# Tuning a nanobody against dihydroneopterin aldolase

The starting design is a 113-residue nanobody (VHH) that sits against a largely helical face of its target, 7,8-dihydroneopterin aldolase from a Chloroflexota bacterium. All structures and binding effects described here are computed predictions, not laboratory measurements.

Target sequence: MNHSSDRIILNEMNFFAYHGVYPDEKKNGQNFIVDLELYTDLSTAGKSDNLKHTIDYSNVYEIIKQIMETSSKNLLESLCEEISKTLLESFKISSVRIKIKKPDIKLSGDEIGYAAIEIFRTKI

Starting nanobody: DVQLVESGGGLVQPGGSLRLSCAASESVEDMILVAWYRQGPGEQRELVAVIFGGGRINYADSVKGRFTISRDNAKNMVYLLMSNLRPEDTAVYYCNRSSSGPWGQGTQVTVSS

The predicted pose of the binder on its target:
Amino acid sequence: MNHSSDRIILNEMNFFAYHGVYPDEKKNGQNFIVDLELYTDLSTAGKSDNLKHTIDYSNVYEIIKQIMETSSKNLLESLCEEISKTLLESFKISSVRIKIKKPDIKLSGDEIGYAAIEIFRTKI
Amino acid sequence: DVQLVESGGGLVQPGGSLRLSCAASESVEDMILVAWYRQGPGEQRELVAVIFGGGRINYADSVKGRFTISRDNAKNMVYLLMSNLRPEDTAVYYCNRSSSGPWGQGTQVTVSS
Repeated sequence: MNHSSDRIILNEMNFFAYHGVYPDEKKNGQNFIVDLELYTDLSTAGKSDNLKHTIDYSNVYEIIKQIMETSSKNLLESLCEEISKTLLESFKISSVRIKIKKPDIKLSGDEIGYAAIEIFRTKI
Repeated sequence: DVQLVESGGGLVQPGGSLRLSCAASESVEDMILVAWYRQGPGEQRELVAVIFGGGRINYADSVKGRFTISRDNAKNMVYLLMSNLRPEDTAVYYCNRSSSGPWGQGTQVTVSS
């Protein structure tokens, strides 16, 4: 059976970190919000009610937290690539969608709602 | 119940080296991650280095180039080789699979002349 749209969702994960290209970002830090979708077949776990048949999303959260809070990156693109690659290597998932927002960003001195990068990666 | 036990701390001079050990009661190869943290006097615990199950490694900027995390699957050990130690590296060092605990006893590293 093909359940290709089944996914695990972790949204609105907030991290304070020092990523960015600008000196004030590296010195002062800011909030980052991460949204994540892990594409995997959920039917077996849904029938068995067994945690071993699914992905423990506390482990997913911990991986993201360690990457977001370990070392600074210049670009959100680099964070997205590292998180997606680590998740694909760590779990039996077919693909991952990840979005990272800077909700407190200012452009030319003006505050906007957010800037974000979103990528989709497949285990091929 | 997985237990992680730290060892290998001690007193060392600035510029010296130490290797910390993290002994696991279960296979480290199957762990999603193992990380080293440290807590200096009056400071919050901070992440130092992490090794993920797939072998990817990240370091805190403050230790990059000086510390090396490694894993020995046959011995169920994770190591932190600390080189070119500075007084600022003085702390209790902990290994854990989670940033939120529970925490072991840790191992004290003191860098002093």

Residues are numbered sequentially along each chain, not by an antibody scheme. From CDR1, I32 rests on the target's N59, I63 and F91, and L33 on its E62, I63 and Q66. From CDR2, F52 covers the target's I63, Q66, I67 and T86, while R56 lies along its K85, T86 and E89. The binder's N58 hydrogen-bonds to target E82, and S99 in CDR3 to target E62. Framework residues Y37, L47 and D61 reach the target's Q66, T70, S71 and S72.

Each step mutates the binder's best design so far and is compared with it.

## Step 1: F52K/N58Y

Q: What happens with F52K/N58Y in CDR2?

A: Computed binding goes down sharply, and the variant has no reliable placement on the target. Lysine brings a charge to where F52 covered the target's I63 and I67, a likely poor match, although the bulkier Y58 may also contribute. The starting design stays.

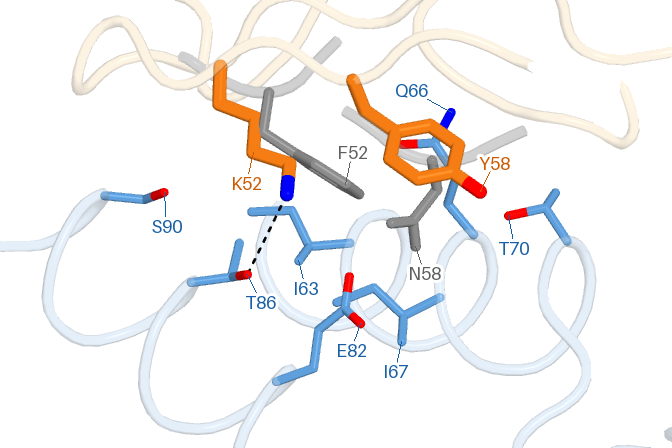
F52K/N58Y near target I63, I67, T70 and E82, with old side chains gray, new ones orange and target residues blue. These views use one predicted model apiece and draw its polar contacts as dashes; the text follows the consensus of the predictions, so the two can differ.

## Step 2: F52Y

Q: What does F52Y do alone?

A: Computed binding goes up, making this the best design so far. Tyrosine keeps the ring against the target's I63, Q66 and T86 but leaves I67. Elsewhere, the binder's R56 gains a salt bridge to target E82, while S99 loses its hydrogen bonds to target E62. A ring with a polar tip plausibly suits this partly polar surface, though the hydroxyl shows no hydrogen bond here.

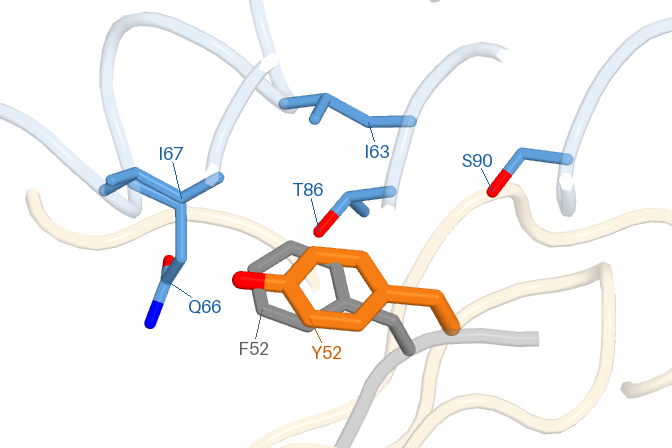
F52Y with target I63, Q66, I67 and T86.

## Step 3: I32L/Y59T

Q: How does I32L/Y59T fare?

A: Computed binding goes down a long way, and the pair is dropped. L32 holds the target's N59 and F91 but loses I63. The binder's Y52 also leaves target Q66, and R56 leaves target E82 and E89. Binder position 59 has no steady contact before or after, and the loss cannot be assigned to either mutation.

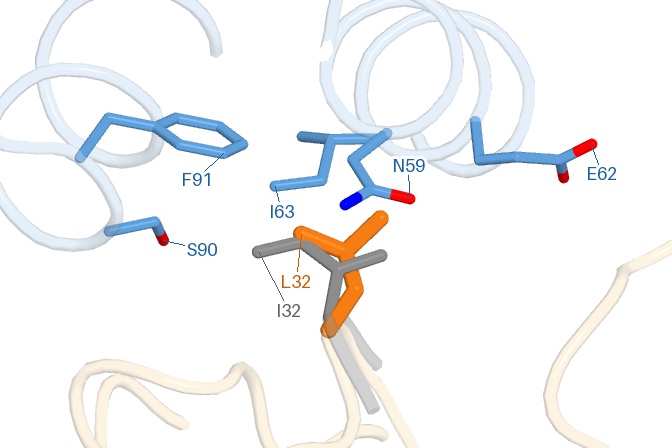
I32L with target N59, I63 and F91.

## Step 4: V50I/S99R

Q: What comes of V50I in CDR2 with S99R in CDR3?

A: There is a large drop in computed binding, so neither is kept. I50 touches target Q66 as valine did. R99 lies along the target's K65, Q66, E69 and T70, which serine only grazed, and forms a salt bridge with E69. Meanwhile the binder's Y52 and R56 lose the same contacts as in step 3, which may outweigh the new charge pair.

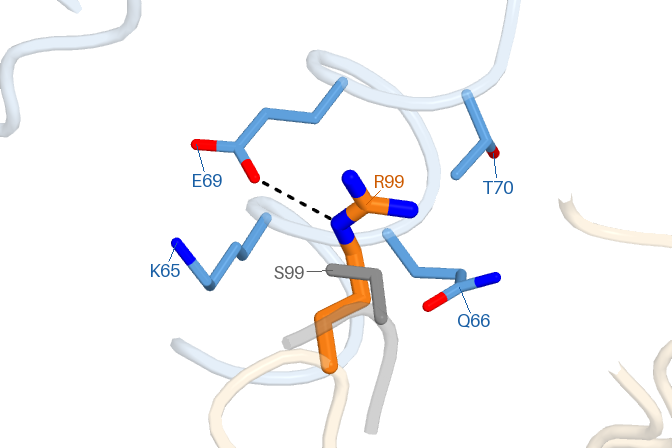
S99R with target K65, Q66, E69 and T70.

## Step 5: I32L/N58L

Q: What if the mutations are I32L/N58L?

A: Computed binding goes up, and both carry forward. L32 keeps isoleucine's partners on the target, N59, I63 and F91. N58 had come to make only faint contact with target E82, whereas L58 settles against Q66, I67 and T70. The binder's Y52 now hydrogen-bonds to target Q66, while Y37 stops doing so. Leucine covering the hydrophobic I67 is an attractive explanation, but its effect is not isolated.

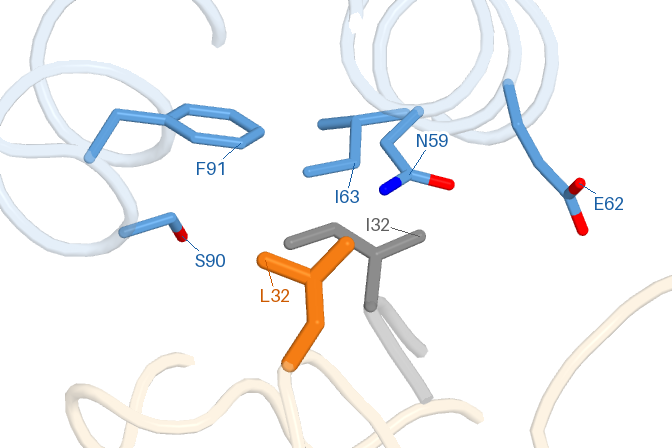
I32L with target N59, E62, I63 and F91.

## Step 6: L32I/Y52F

Q: What follows from L32I/Y52F, which restores two starting residues?

A: Computed binding goes down steeply, so L32 and Y52 remain. I32 meets the same target residues as leucine. F52 still lies on the target but has no hydroxyl to bond with Q66, and the binder's L58 loses Q66 too. Binder Y37 regains its bond to that glutamine, apparently without making up the difference.

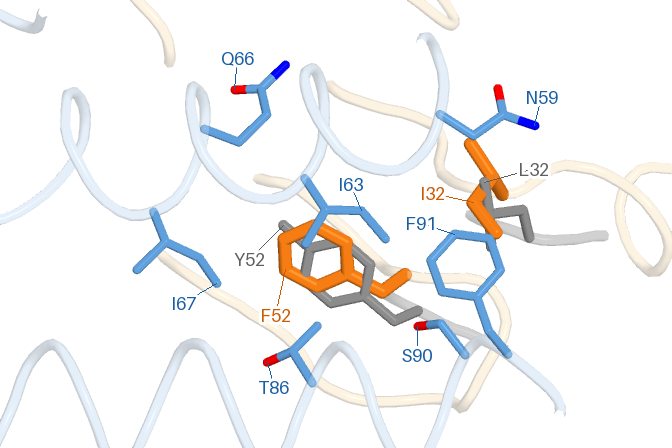
L32I/Y52F with target N59, I63, Q66 and F91.

## Step 7: Y52F/G54E

Q: And Y52F/G54E in CDR2?

A: Computed binding goes down by a wide margin, and the pair is discarded. Position 52 again loses its hydrogen bond to target Q66. Glycine 54 scarcely reached the target, but glutamate presses against its E89 and S90. That puts two negative charges close together, probably an added cost, and the binder's R56 loses its contact with E89.

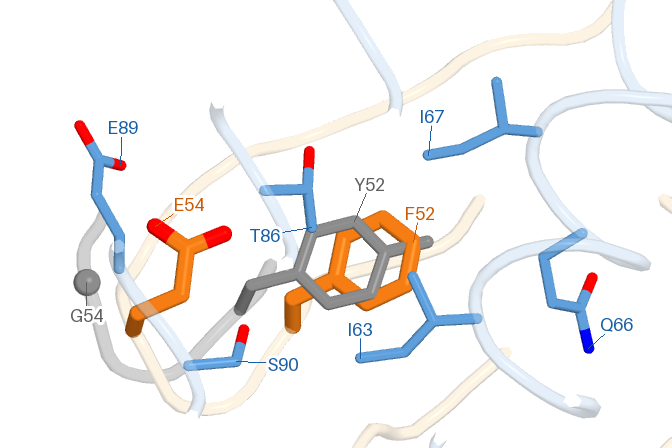
Y52F/G54E with target Q66, T86, E89 and S90.

## Step 8: Y52F/I57A

Q: Where does Y52F/I57A lead?

A: Computed binding goes down heavily, leaving the step 5 design in place. Binder position 57 has no lasting target contact as either residue. F52 lacks the hydrogen bond to target Q66, and L58 again slips off that residue. Together with steps 2, 6 and 7, this points to the value of the tyrosine hydroxyl, although I57A could have its own effect on the loop.

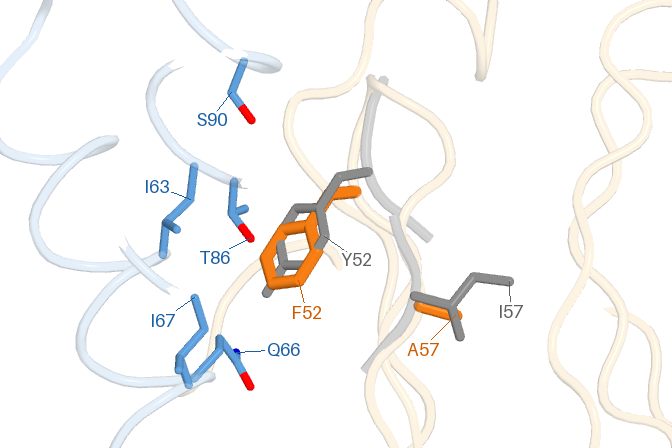
Y52F/I57A with target I63, Q66, I67 and T86.

## Step 9: Y59Q

Q: What is the effect of Y59Q in CDR2?

A: Computed binding holds about level, and the mutation is not adopted. Tyrosine and glutamine both merely brush the target's T70 and S71, so there seems little to gain or lose.

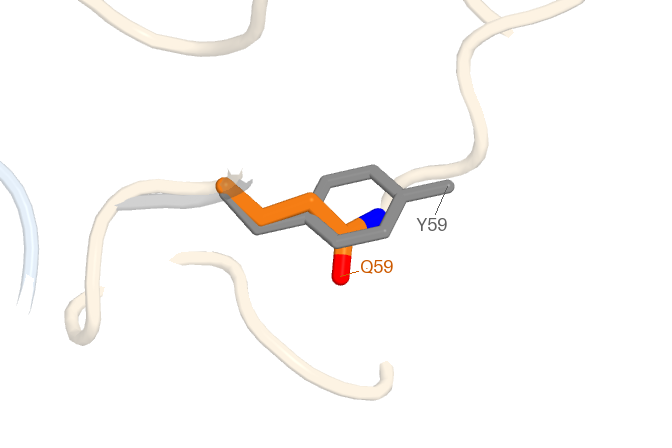
Y59Q, with no target residue close enough to be drawn.

## Step 10: Y59S

Q: What about Y59S, a smaller side chain at the same position?

A: Computed binding is essentially unchanged, and Y59 stays. Serine skims the target's T70 and S71 just as lightly, suggesting that the interface does not depend on this ring.

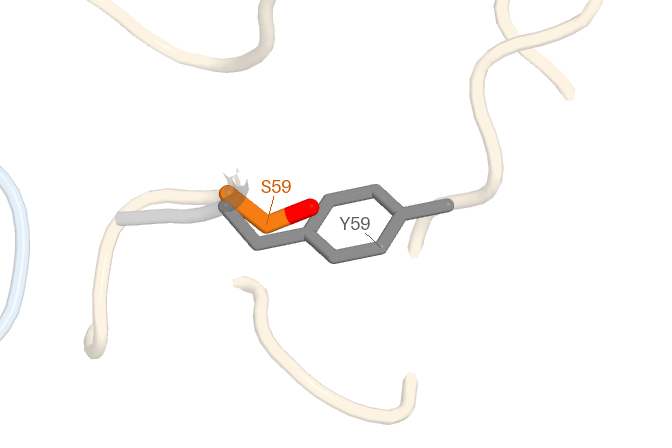
Y59S, with no target residue near enough to appear.

## Step 11: R56H/L58F

Q: How does R56H/L58F turn out?

A: Computed binding goes down sharply, with no dependable pose, and the variant is set aside. R56 had lain along the target's K85, T86 and E89, and L58 against its Q66, I67 and T70. Histidine may lack the reach, or phenylalanine may be too bulky, but there are no new contacts to judge from.

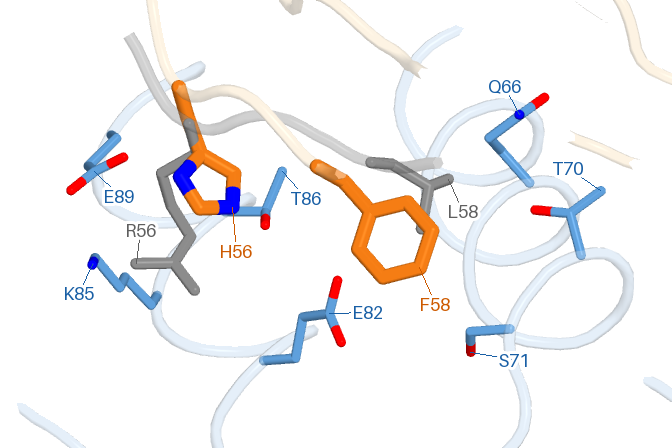
R56H/L58F with target Q66, T70, K85, T86 and E89.

## Step 12: R56H/L58N

Q: What happens with R56H/L58N?

A: Computed binding goes down a long way, so both are dropped. The binder shifts, and H56 hydrogen-bonds to target E82, keeping K85 and T86 but leaving E89. N58 gives up leucine's patch and only grazes the target's K73 and E82. The binder's Y52 also loses its bond to target Q66, hinting that these CDR2 contacts support one another.

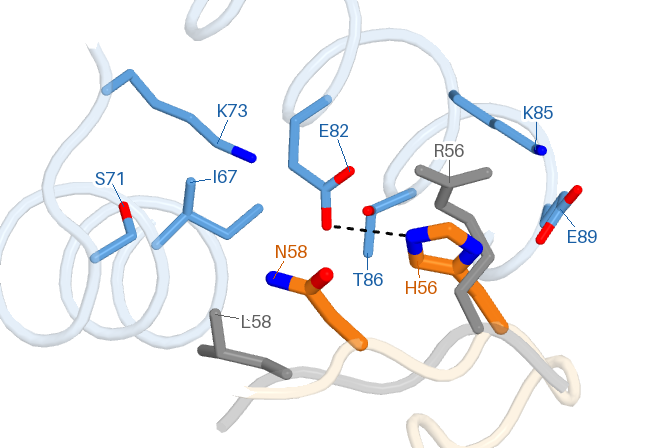
R56H/L58N with target I67, K73, E82, T86 and E89.

## Step 13: L58H/S99K

Q: What does L58H/S99K bring?

A: Computed binding goes down steeply, and neither is retained. H58 makes only glancing contacts where leucine sat against the target's Q66, I67 and T70. S99 has regained its hydrogen bonds to target E62 in the best design so far, and K99 forfeits them. Both losses are plausible causes, as is binder Y52 losing its bond to target Q66.

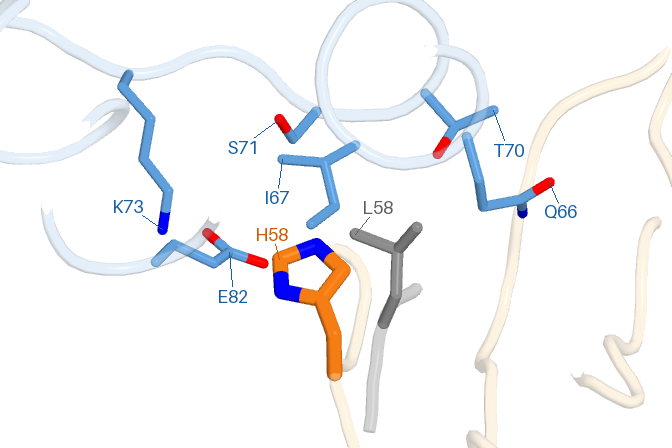
L58H with target Q66, I67, T70 and E82.

## Step 14: L33Y/Y59T

Q: How does L33Y/Y59T compare?

A: Computed binding goes up, and this becomes the best design so far. L33 had only light contact with the target's I63 and Q66. Y33 lies against E62 and Q66 and hydrogen-bonds to both, a natural fit for a ring bearing a hydroxyl. The binder's D61 and K64 also gain bonds to target S71. T59 remains peripheral, so Y33 is the likelier contributor, though the two change together.

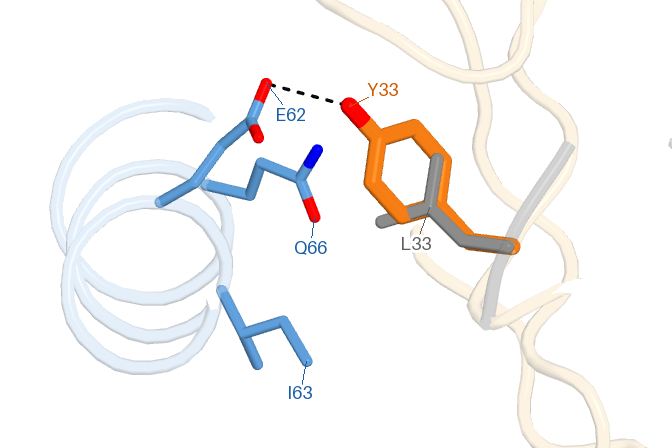
L33Y with target E62, I63 and Q66.

## Step 15: Y52H/R56E

Q: What results from Y52H/R56E?

A: Computed binding goes down drastically, no trustworthy pose emerges, and the pair is rejected. R56 now has a salt bridge to target E89, which glutamate would be expected to repel. Histidine is also shorter than tyrosine and may not bridge the target's I63, Q66 and T86. Their separate effects are unknown.

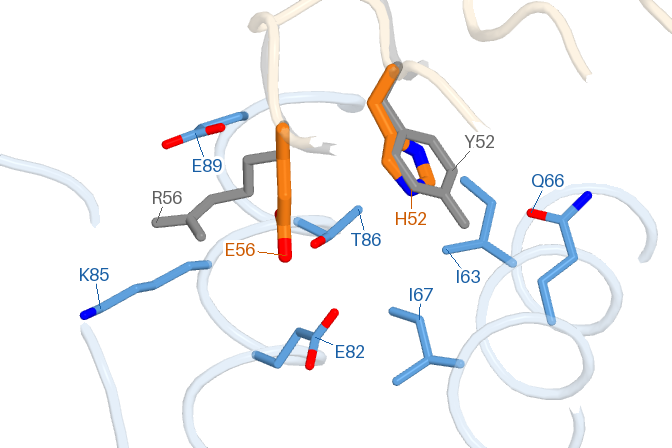
Y52H/R56E laid onto the earlier design's pose, with target I63, Q66, E82 and E89.

## Step 16: Y33L/S98T

Q: What changes with Y33L in CDR1 and S98T in CDR3?

A: Computed binding goes down, so the step 14 design stands. Leucine cannot make tyrosine's hydrogen bonds to the target's E62 and Q66, and it retains little contact. Position 98 hardly reaches target E62 as serine or threonine. This strengthens the case for Y33 without isolating it.

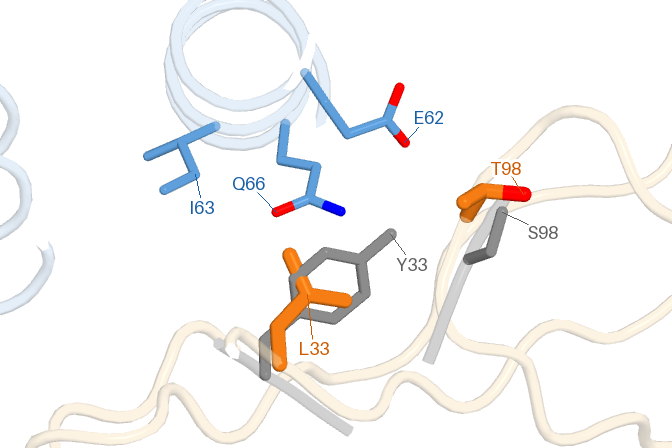
Y33L/S98T with target E62, I63 and Q66.

## Step 17: Y52S/S99N

Q: How does the design respond to Y52S/S99N?

A: Computed binding goes down sharply, the placement becomes uncertain, and neither is kept. Serine offers a hydroxyl but lacks the ring that covered the target's I63 and T86. Asparagine may also disturb the bonds S99 made to target E62, so either could be responsible.

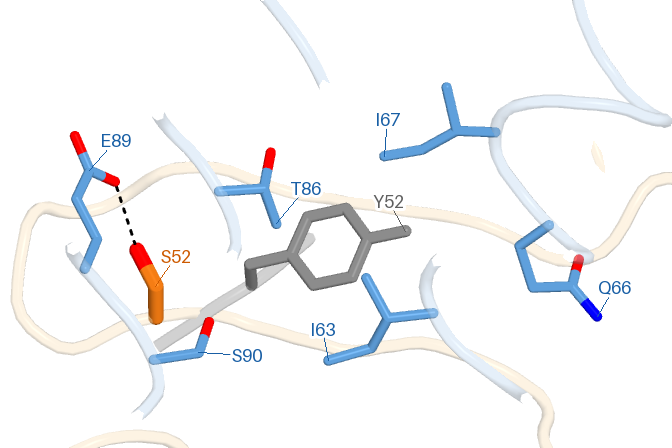
Y52S with target I63, Q66, I67 and T86.

## Step 18: R56H

Q: What does R56H do by itself?

A: Computed binding goes down, and R56 is retained. Arginine stretches along the target's K85, T86 and E89, with a salt bridge to E89, while histidine only just reaches that glutamate. This single mutation suggests that length and positive charge matter here.

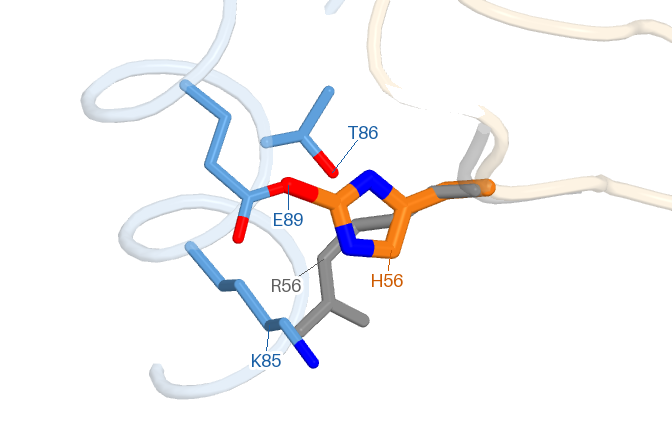
R56H with target K85, T86 and E89.

## The final design

The best design overall comes from step 14 and carries I32L/L33Y/F52Y/N58L/Y59T. Its computed binding is far above that of the start, and its interface is predicted with confidence.

Final nanobody: DVQLVESGGGLVQPGGSLRLSCAASESVEDMLYVAWYRQGPGEQRELVAVIYGGGRILTADSVKGRFTISRDNAKNMVYLLMSNLRPEDTAVYYCNRSSSGPWGQGTQVTVSS

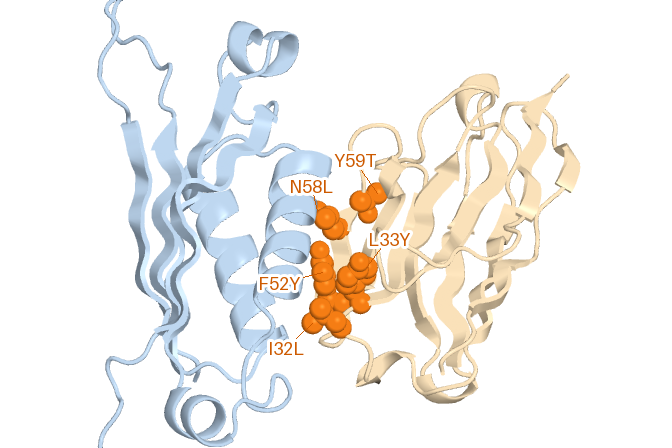
The final complex, with the target pale blue, the binder pale orange and side chains that differ from the start as orange spheres.

## What this target wants

The predictions favor a binder that surrounds the target's Q66 and covers the hydrophobic residues beside it. Tyrosine at binder positions 33 and 52 combines ring contact with hydrogen bonding, to target E62 and Q66 from the first and to Q66 from the second. Leucine at binder position 58 covers target I67 and T70, with framework L47 alongside, and an aliphatic side chain at 32 covers target I63 and F91.

Around this core, they favor arginine at binder position 56 facing target E89, serine at 99 bonding to target E62, and framework D61 and K64 bonding to the target loop around S71. Binder position 59 appears tolerant.

The predictions disfavor replacing Y52 or shortening R56. On evidence from paired mutations only, they also argue against acidic side chains at 54 or 56 near target E89, polar or aromatic ones at 58, and long basic ones at 99.